Designing a minibinder against a Yersinia DUF930 domain-containing protein

Target sequence: MRLPVKHNIWLLLLFVNQLIASEPPPLTAGIQTRIDVAISQLYRAEERQIAIRWDNAKKVSEFICRPAALAEIQSKDFLKADRVFLGDNNQDSLSLTGQYHLTGSGEVRADNIWHDFTFQCDIDPVKGIVTYFNIILLP

Starting binder: MNLAEVDFTEDFEPYLEPLREGVKESEDNPAVRELAEIVIDSIERGSNDGIIRDLVKLLVEEMAQ

Here is the predicted structure of the unmutated complex.
């Protein structure tokens, strides 16, 4: 590329292109609608601002997959499970592929003991509801 | 109990009393007091666990300033 007098404009174009390329893919309309409703139901403005700033994998995790996860784990793995977390502060802890397939790591508490797992959460792309959830316990 | 020493990664309910005491002890730091009140309110209402974790992180960061 030549070095025109508008060098700052060239840097802005590169920056914008990188922002567009690094932006996560949009969610399906059904999934986005369920997330938007869930965020709107948070009582405090501070809570809503936190959720709005999450990336799509975290939003799907917290508002779609985690609500279904505890019941599935109770039925299949731990009858006495009473708390579940999906992902952590590590960006690699959650991966959203194909807009409606979430995978990652998580932890579940049963009888005051925490168990680490990897998981898969599949979502109906039209309705935004969980169609499959499973964990694999880590040693 | 010192709020900076509390591990909120496990369960939030046991820390309600330490948080309330921390609010009383934070009269000289309005930002910490206000954020702690938000954390207490979110825990008491049973809000979203991911949000409560993030609110706690913001509180710890504010206390470290």
């Amino acid at each position: 590329m030549r070095l025109p007098v508008k060098h700052n404009i060239w840097l802005l174009l590169l920056f914008v292109n990188q922002l567009i390329a690094s932006e996560p893919p949009p969610l399906t309309a059904g999934i986005q609608t369920r997330i938007d409703v869930a965020i709107s139901q948070l009582y405090r403005a501070e809570e809503r601002q936190i959720a709005i700033r999450w990336d799509n994998a975290k939003k799907v995790s917290e508002f779609i997959c985690r609500p279904a996860a505890l019941a599935e784990i109770q039925s299949k793995d731990f009858l006495k499970a009473d708390r579940v977390f999906l992902g952590d502060n590590n960006q690699d802890s959650l991966s959203l592929t194909g807009q409606y397939h979430l995978t990652g790591s998580g932890e579940v508490r049963a009888d005051n003991i925490w168990h680490d797992f990897t998981f898969q959460c599949d979502i109906d792309p039209v309705k935004g509801i969980v169609t499959y959830f499973n964990i694999i316990l880590l040693p | 109990m010192n709020l900076a020493e509390v591990d909120f990664t496990e369960d939030f309910e046991p820390y309600l009393e330490p948080l309330r005491e921390g609010v009383k002890e934070s009269e000289d730091n309005p930002a910490v007091r206000e954020l702690a009140e938000i954390v207490i309110d979110s825990i008491e209402r049973g809000s979203n666990d991911g949000i409560i974790r993030d609110l706690v992180k913001l509180l710890v960061e504010e206390m470290a300033q």

All structures here were modelled, and every effect on binding is a prediction rather than a measurement.

Step 1. The S47R variant was set against the starting design, the first parent, and its predicted binding was far inferior. The binder's loop serine had hydrogen-bonded to target E47. Arginine made a salt bridge there instead, but binder S42 and R45 both lost their hold on that glutamate, and R45 left target Y43. The long side chain probably displaced a network worth more than its own bridge.

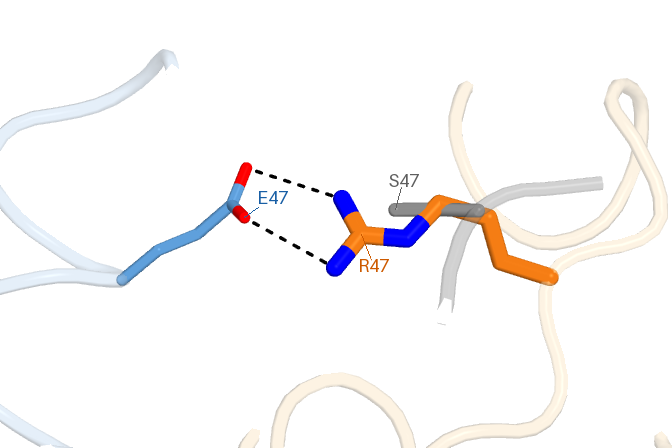
S47R beside target E47, with the old binder laid onto the new pose, the old side chain gray, the new one orange and the target's residues blue. Only one of the repeated predictions is pictured each time, with dashes for its possible hydrogen bonds; the description keeps to bonds found in a majority of the models.

Step 2. Carrying I38S and R53E, the binder was predicted to bind far worse than the parent. In the parent, I38 on helix 2 lay against target R44 and E46, and R53 on helix 3 against target F85. The variant could not be placed reliably, so lost packing is only a guess at the cause.

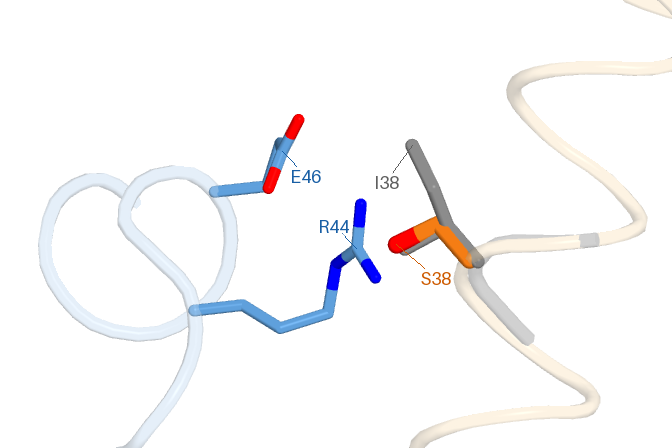
I38S near target R44 and E46, with the variant laid onto the parent's pose.

Step 3. With T9R and G50Q applied, predicted binding was enhanced, and this design became the parent. Loop residue T9 had only grazed target F85, whereas arginine lay against target W114 and formed a salt bridge with target E107. On helix 3, G50 had offered a backbone hydrogen bond to target E62, while glutamine packed against target W54 and E62. Both longer side chains reached more of the surface, and either could account for the gain.

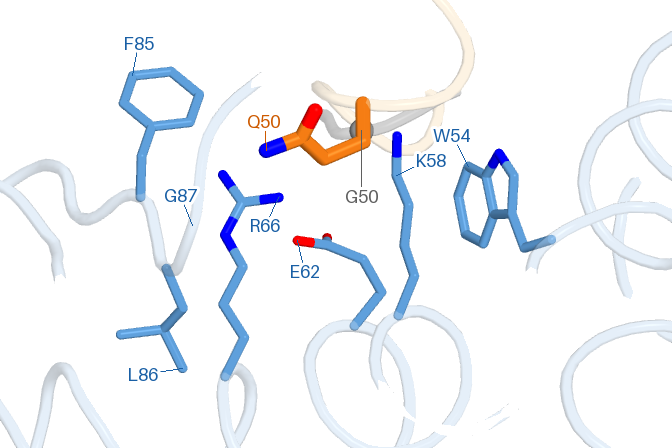
G50Q among target W54, K58, E62, R66, F85, L86 and G87.

Step 4. The D49E variant was indistinguishable from the parent in predicted binding, and was not kept. Either acid at this helix 3 position bridged target R66 and R83. Glutamate also leaned on target F85, to no evident benefit.

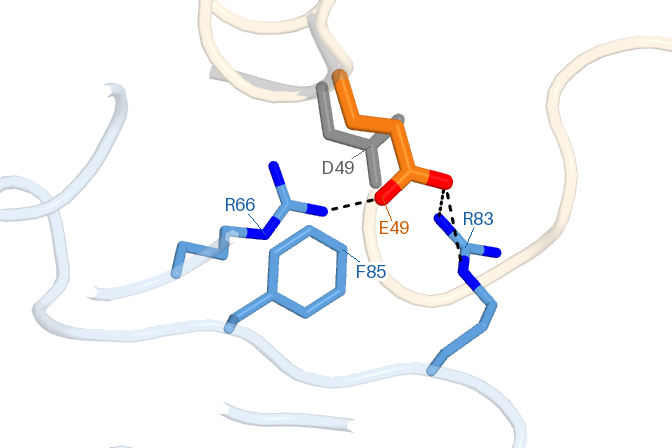
D49E with target R66, R83 and F85.

Step 5. Carrying D11Y and R45I, the binder was expected to bind much more weakly. Loop residue D11 had paired with target R83, but tyrosine found no lasting partner. On helix 2, isoleucine kept R45's contact with target Y43 but lost the packing on target R44 and the bridge to target E47. The binder shifted, and its R9 came away from target E107 and W114. Removing charged anchors from separate patches probably loosened the whole arrangement.

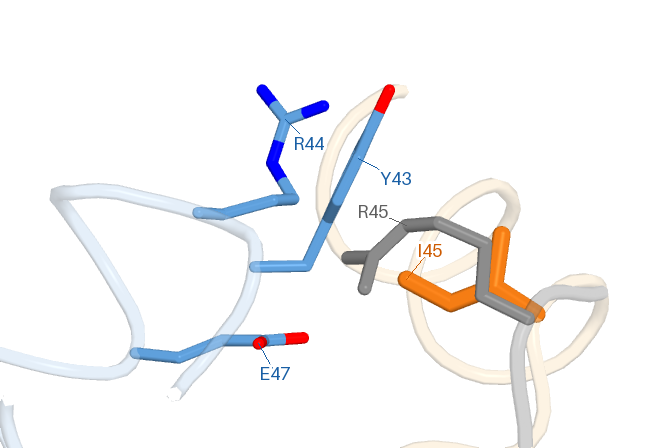
R45I with target Y43, R44 and E47.

Step 6. With L55F and K57M applied on helix 3, predicted binding was about maintained, and the parent stayed. Phenylalanine extended leucine's contact with target I50 to target E46 and E47, while methionine gave up lysine's hydrogen bond to target N89. A gain and a loss may have cancelled, or neither mattered much.

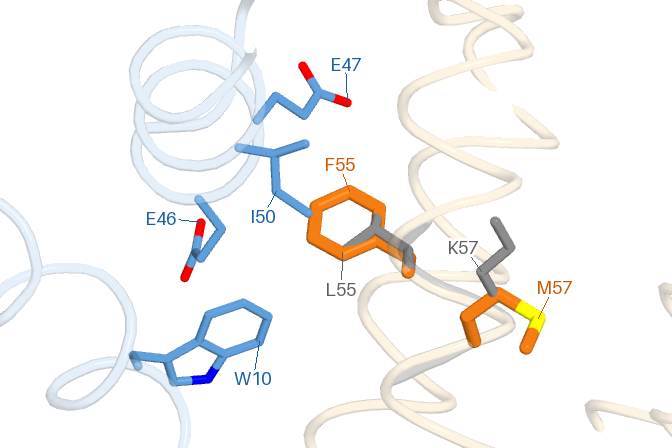
L55F and K57M with target W10, E46, E47 and I50, the old binder laid onto the new pose.

Step 7. Set against the parent, the variant with R9K and S47R was far inferior in modelled binding. Lysine preserved the bridge to target E107 and the packing on target W114. Binder R47 merely rested against target E47, where serine had made a hydrogen bond, and binder I51 lost touch with target I50. Since S47R had been damaging alone, it was the likelier cause.

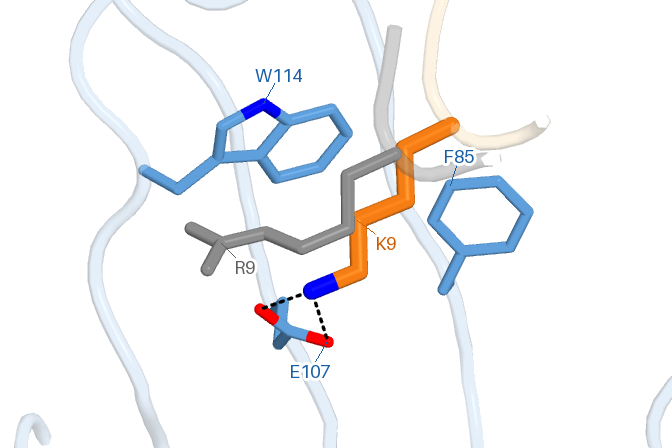
R9K with target F85, E107 and W114.

Step 8. Carrying S47L and Q50R, the binder was predicted to bind far worse. No trustworthy pose emerged to compare with the parent's, where S47 bonded to target E47 and Q50 lay against target W54 and E62. Crowding at binder position 47 would fit the earlier results, though Q50R may have contributed.

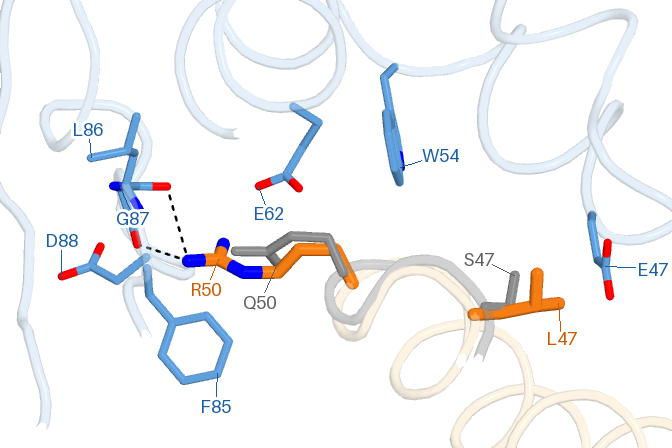
Q50R and S47L with target E47, W54, E62, F85, L86, G87 and D88.

Step 9. With R9M and I38K applied, computed binding was sharply reduced. Methionine only brushed target F85, giving up arginine's contacts with target E107 and W114. Lysine gained a salt bridge to target E46 but brought its positive charge close to target R44, where isoleucine had simply packed. Both the lost anchor and the repulsion could have hurt.

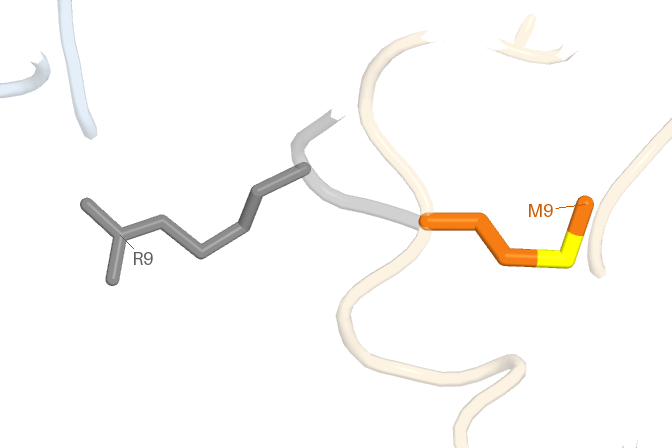
R9M, with the old binder laid onto the new pose and no target residue near enough to draw.

Step 10. The variant with E10M and I38E was compared with the parent, and its predicted binding was inferior. Loop position 10 lost its backbone hydrogen bond to target R83, and binder E38 sat beside the like-charged target E46. With opposite charges adjacent on the target, either charge at binder position 38 probably meets some repulsion, although no replacement there was tested alone.

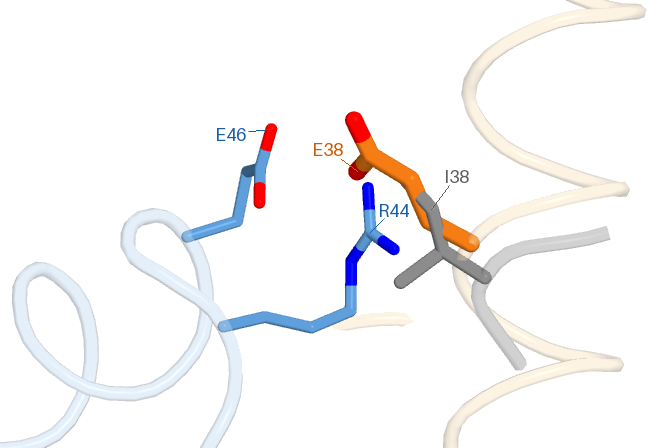
I38E with target R44 and E46.

Step 11. Carrying D11E, the binder was predicted to bind better, and it became the parent. Aspartate had bridged only target R83 in the previous parent, whereas glutamate engaged both target R83 and R109. The extra methylene presumably let the same charge reach farther across this basic patch.

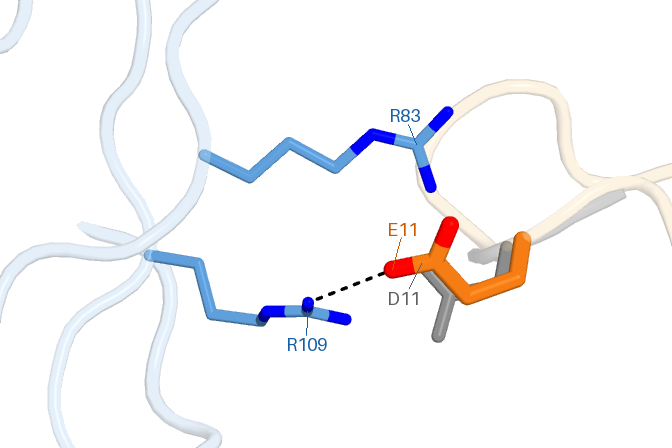
D11E with target R83 and R109.

Step 12. With S47A applied, modelled binding was essentially maintained, and serine was retained. Alanine hardly touched target E47, while binder Q50 and K57 picked up hydrogen bonds to target K58 and N89, respectively. The serine's hydrogen bond thus appeared dispensable, suggesting that bulk had been the trouble with arginine and perhaps leucine.

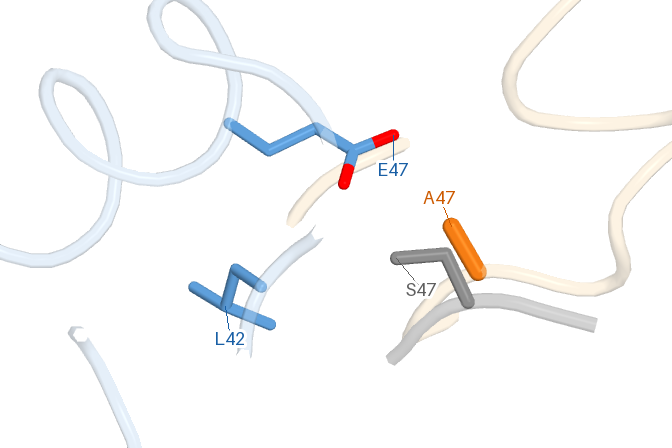
S47A with target L42 and E47.

Step 13. Set against the parent, the variant with E17P and I43A was superior in predicted binding, and both replacements were carried forward. Neither position, on helices 1 and 2 respectively, held a steady target contact before or after. Elsewhere, binder E10 gained a salt bridge to target R109 and a hydrogen bond to target W114, and binder Q50 bonded to target K58. A subtle change in the binder's shape is possible, but the contacts do not show how either replacement acted.

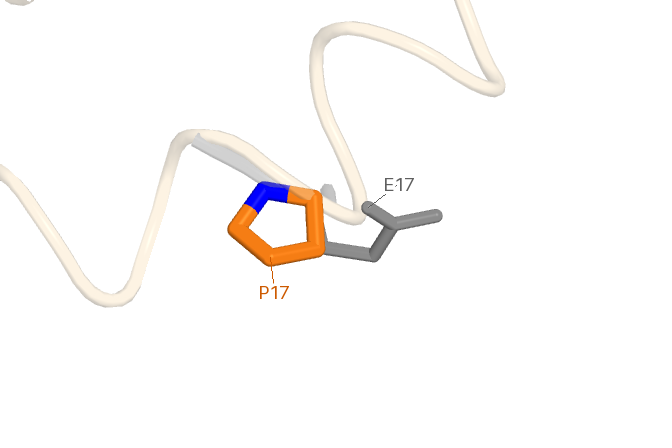
E17P, with no target residue near enough to draw.

Step 14. Carrying E11W, the binder was expected to bind far worse than the parent. Tryptophan still lay against target R83 but could not replace the salt bridge to target R109. Binder E10 also lost its bond to target W114, and binder Q50 its packing on target K58. Together with the tyrosine in step 5, this suggested that an aromatic ring cannot stand in for the acid here.

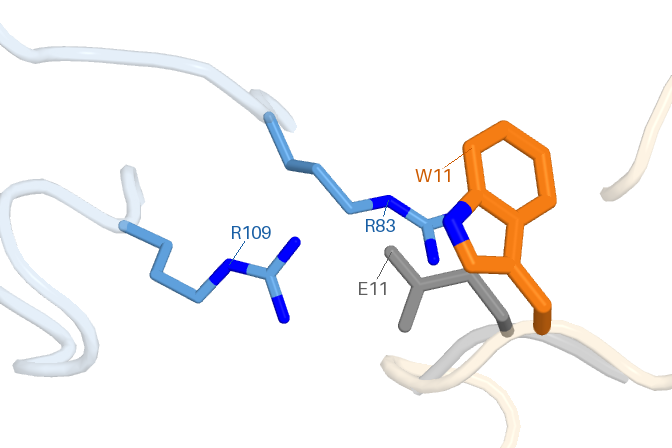
E11W with target R83 and R109.

Step 15. With P14T and D49E applied, predicted binding was greatly reduced. Position 14 on helix 1 had no lasting target contact either way, and binder E49 kept aspartate's contacts with target R66, R83 and F85. However, the bonds that binder E10 and Q50 had gained in step 13 disappeared. D49E had been neutral earlier, so either losing the proline mattered or this parent was less tolerant of the longer acid.

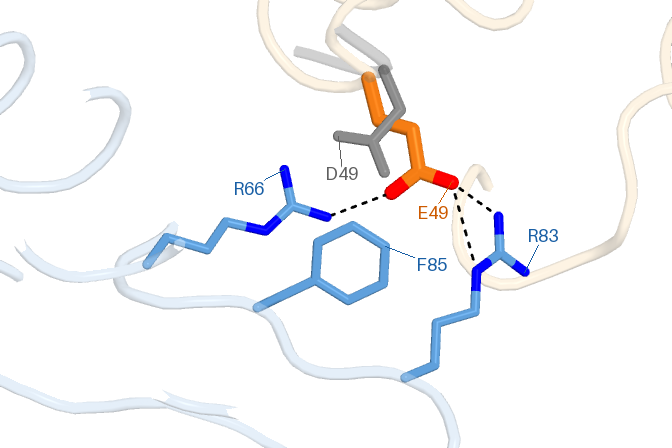
D49E with target R66, R83 and F85.

Step 16. The variant with D28G and D49E was inferior to the parent in computed binding. Loop position 28 made no steady target contact as either residue. Binder E49 bridged target R66 but no longer R83, and the same bonds from binder E10 and Q50 were lost. The recurrence cast suspicion on D49E in this background, without clearing the glycine.

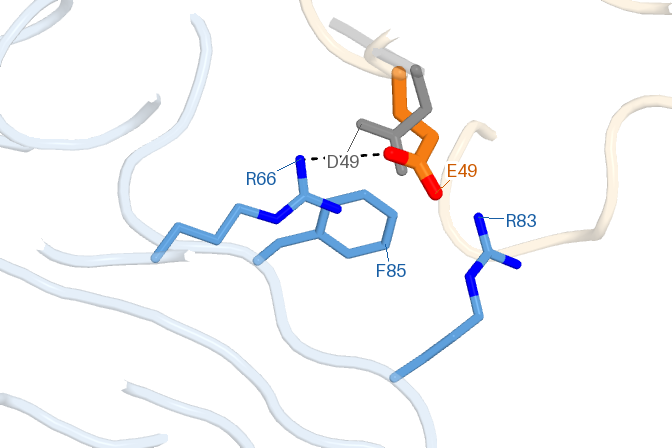
D49E beside target R66, R83 and F85.

The best design was the one from step 13, carrying T9R, D11E, E17P, I43A and G50Q. It was predicted to bind far better than the start, with a confidently modelled interface.

Final binder: MNLAEVDFREEFEPYLPPLREGVKESEDNPAVRELAEIVIDSAERGSNDQIIRDLVKLLVEEMAQ

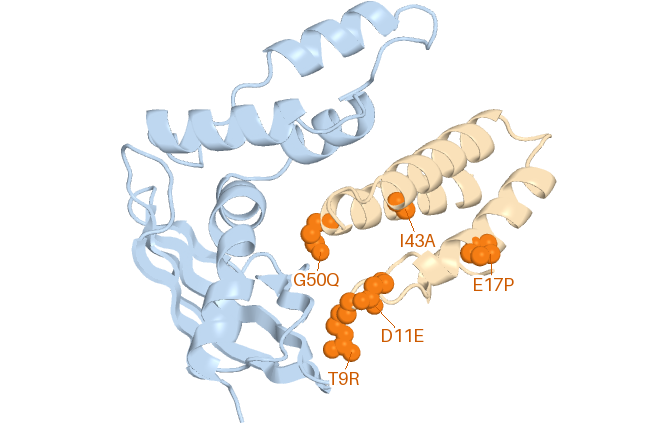
The whole final complex, with the target pale blue, the binder pale orange and the side chains that differ from the start as orange spheres.

Overall, the predictions favored long, charged side chains in the binder loop facing the target's strands: R9 for target E107 and W114, and E10 and E11 for the basic patch of target R83 and R109. On helix 3 they favored D49 against target R66 and R83, and Q50 against target W54, K58 and E62. Binder I51 and L55 supplied hydrophobic packing around target I50, with phenylalanine apparently tolerated at 55. On helix 2, uncharged I38 seemed to suit target R44 and E46, while binder D41 paired with that arginine and binder S42 bonded to target E47. Binder P17 and A43 were favored as a pair, without steady target contacts.

The models argued against a large residue at binder position 47 or an aromatic at 11. Less certainly, because the replacements came in pairs, they also disfavored a charge or a serine at 38, losing the positive charge at 9 or 45, and lengthening D49 in the final background.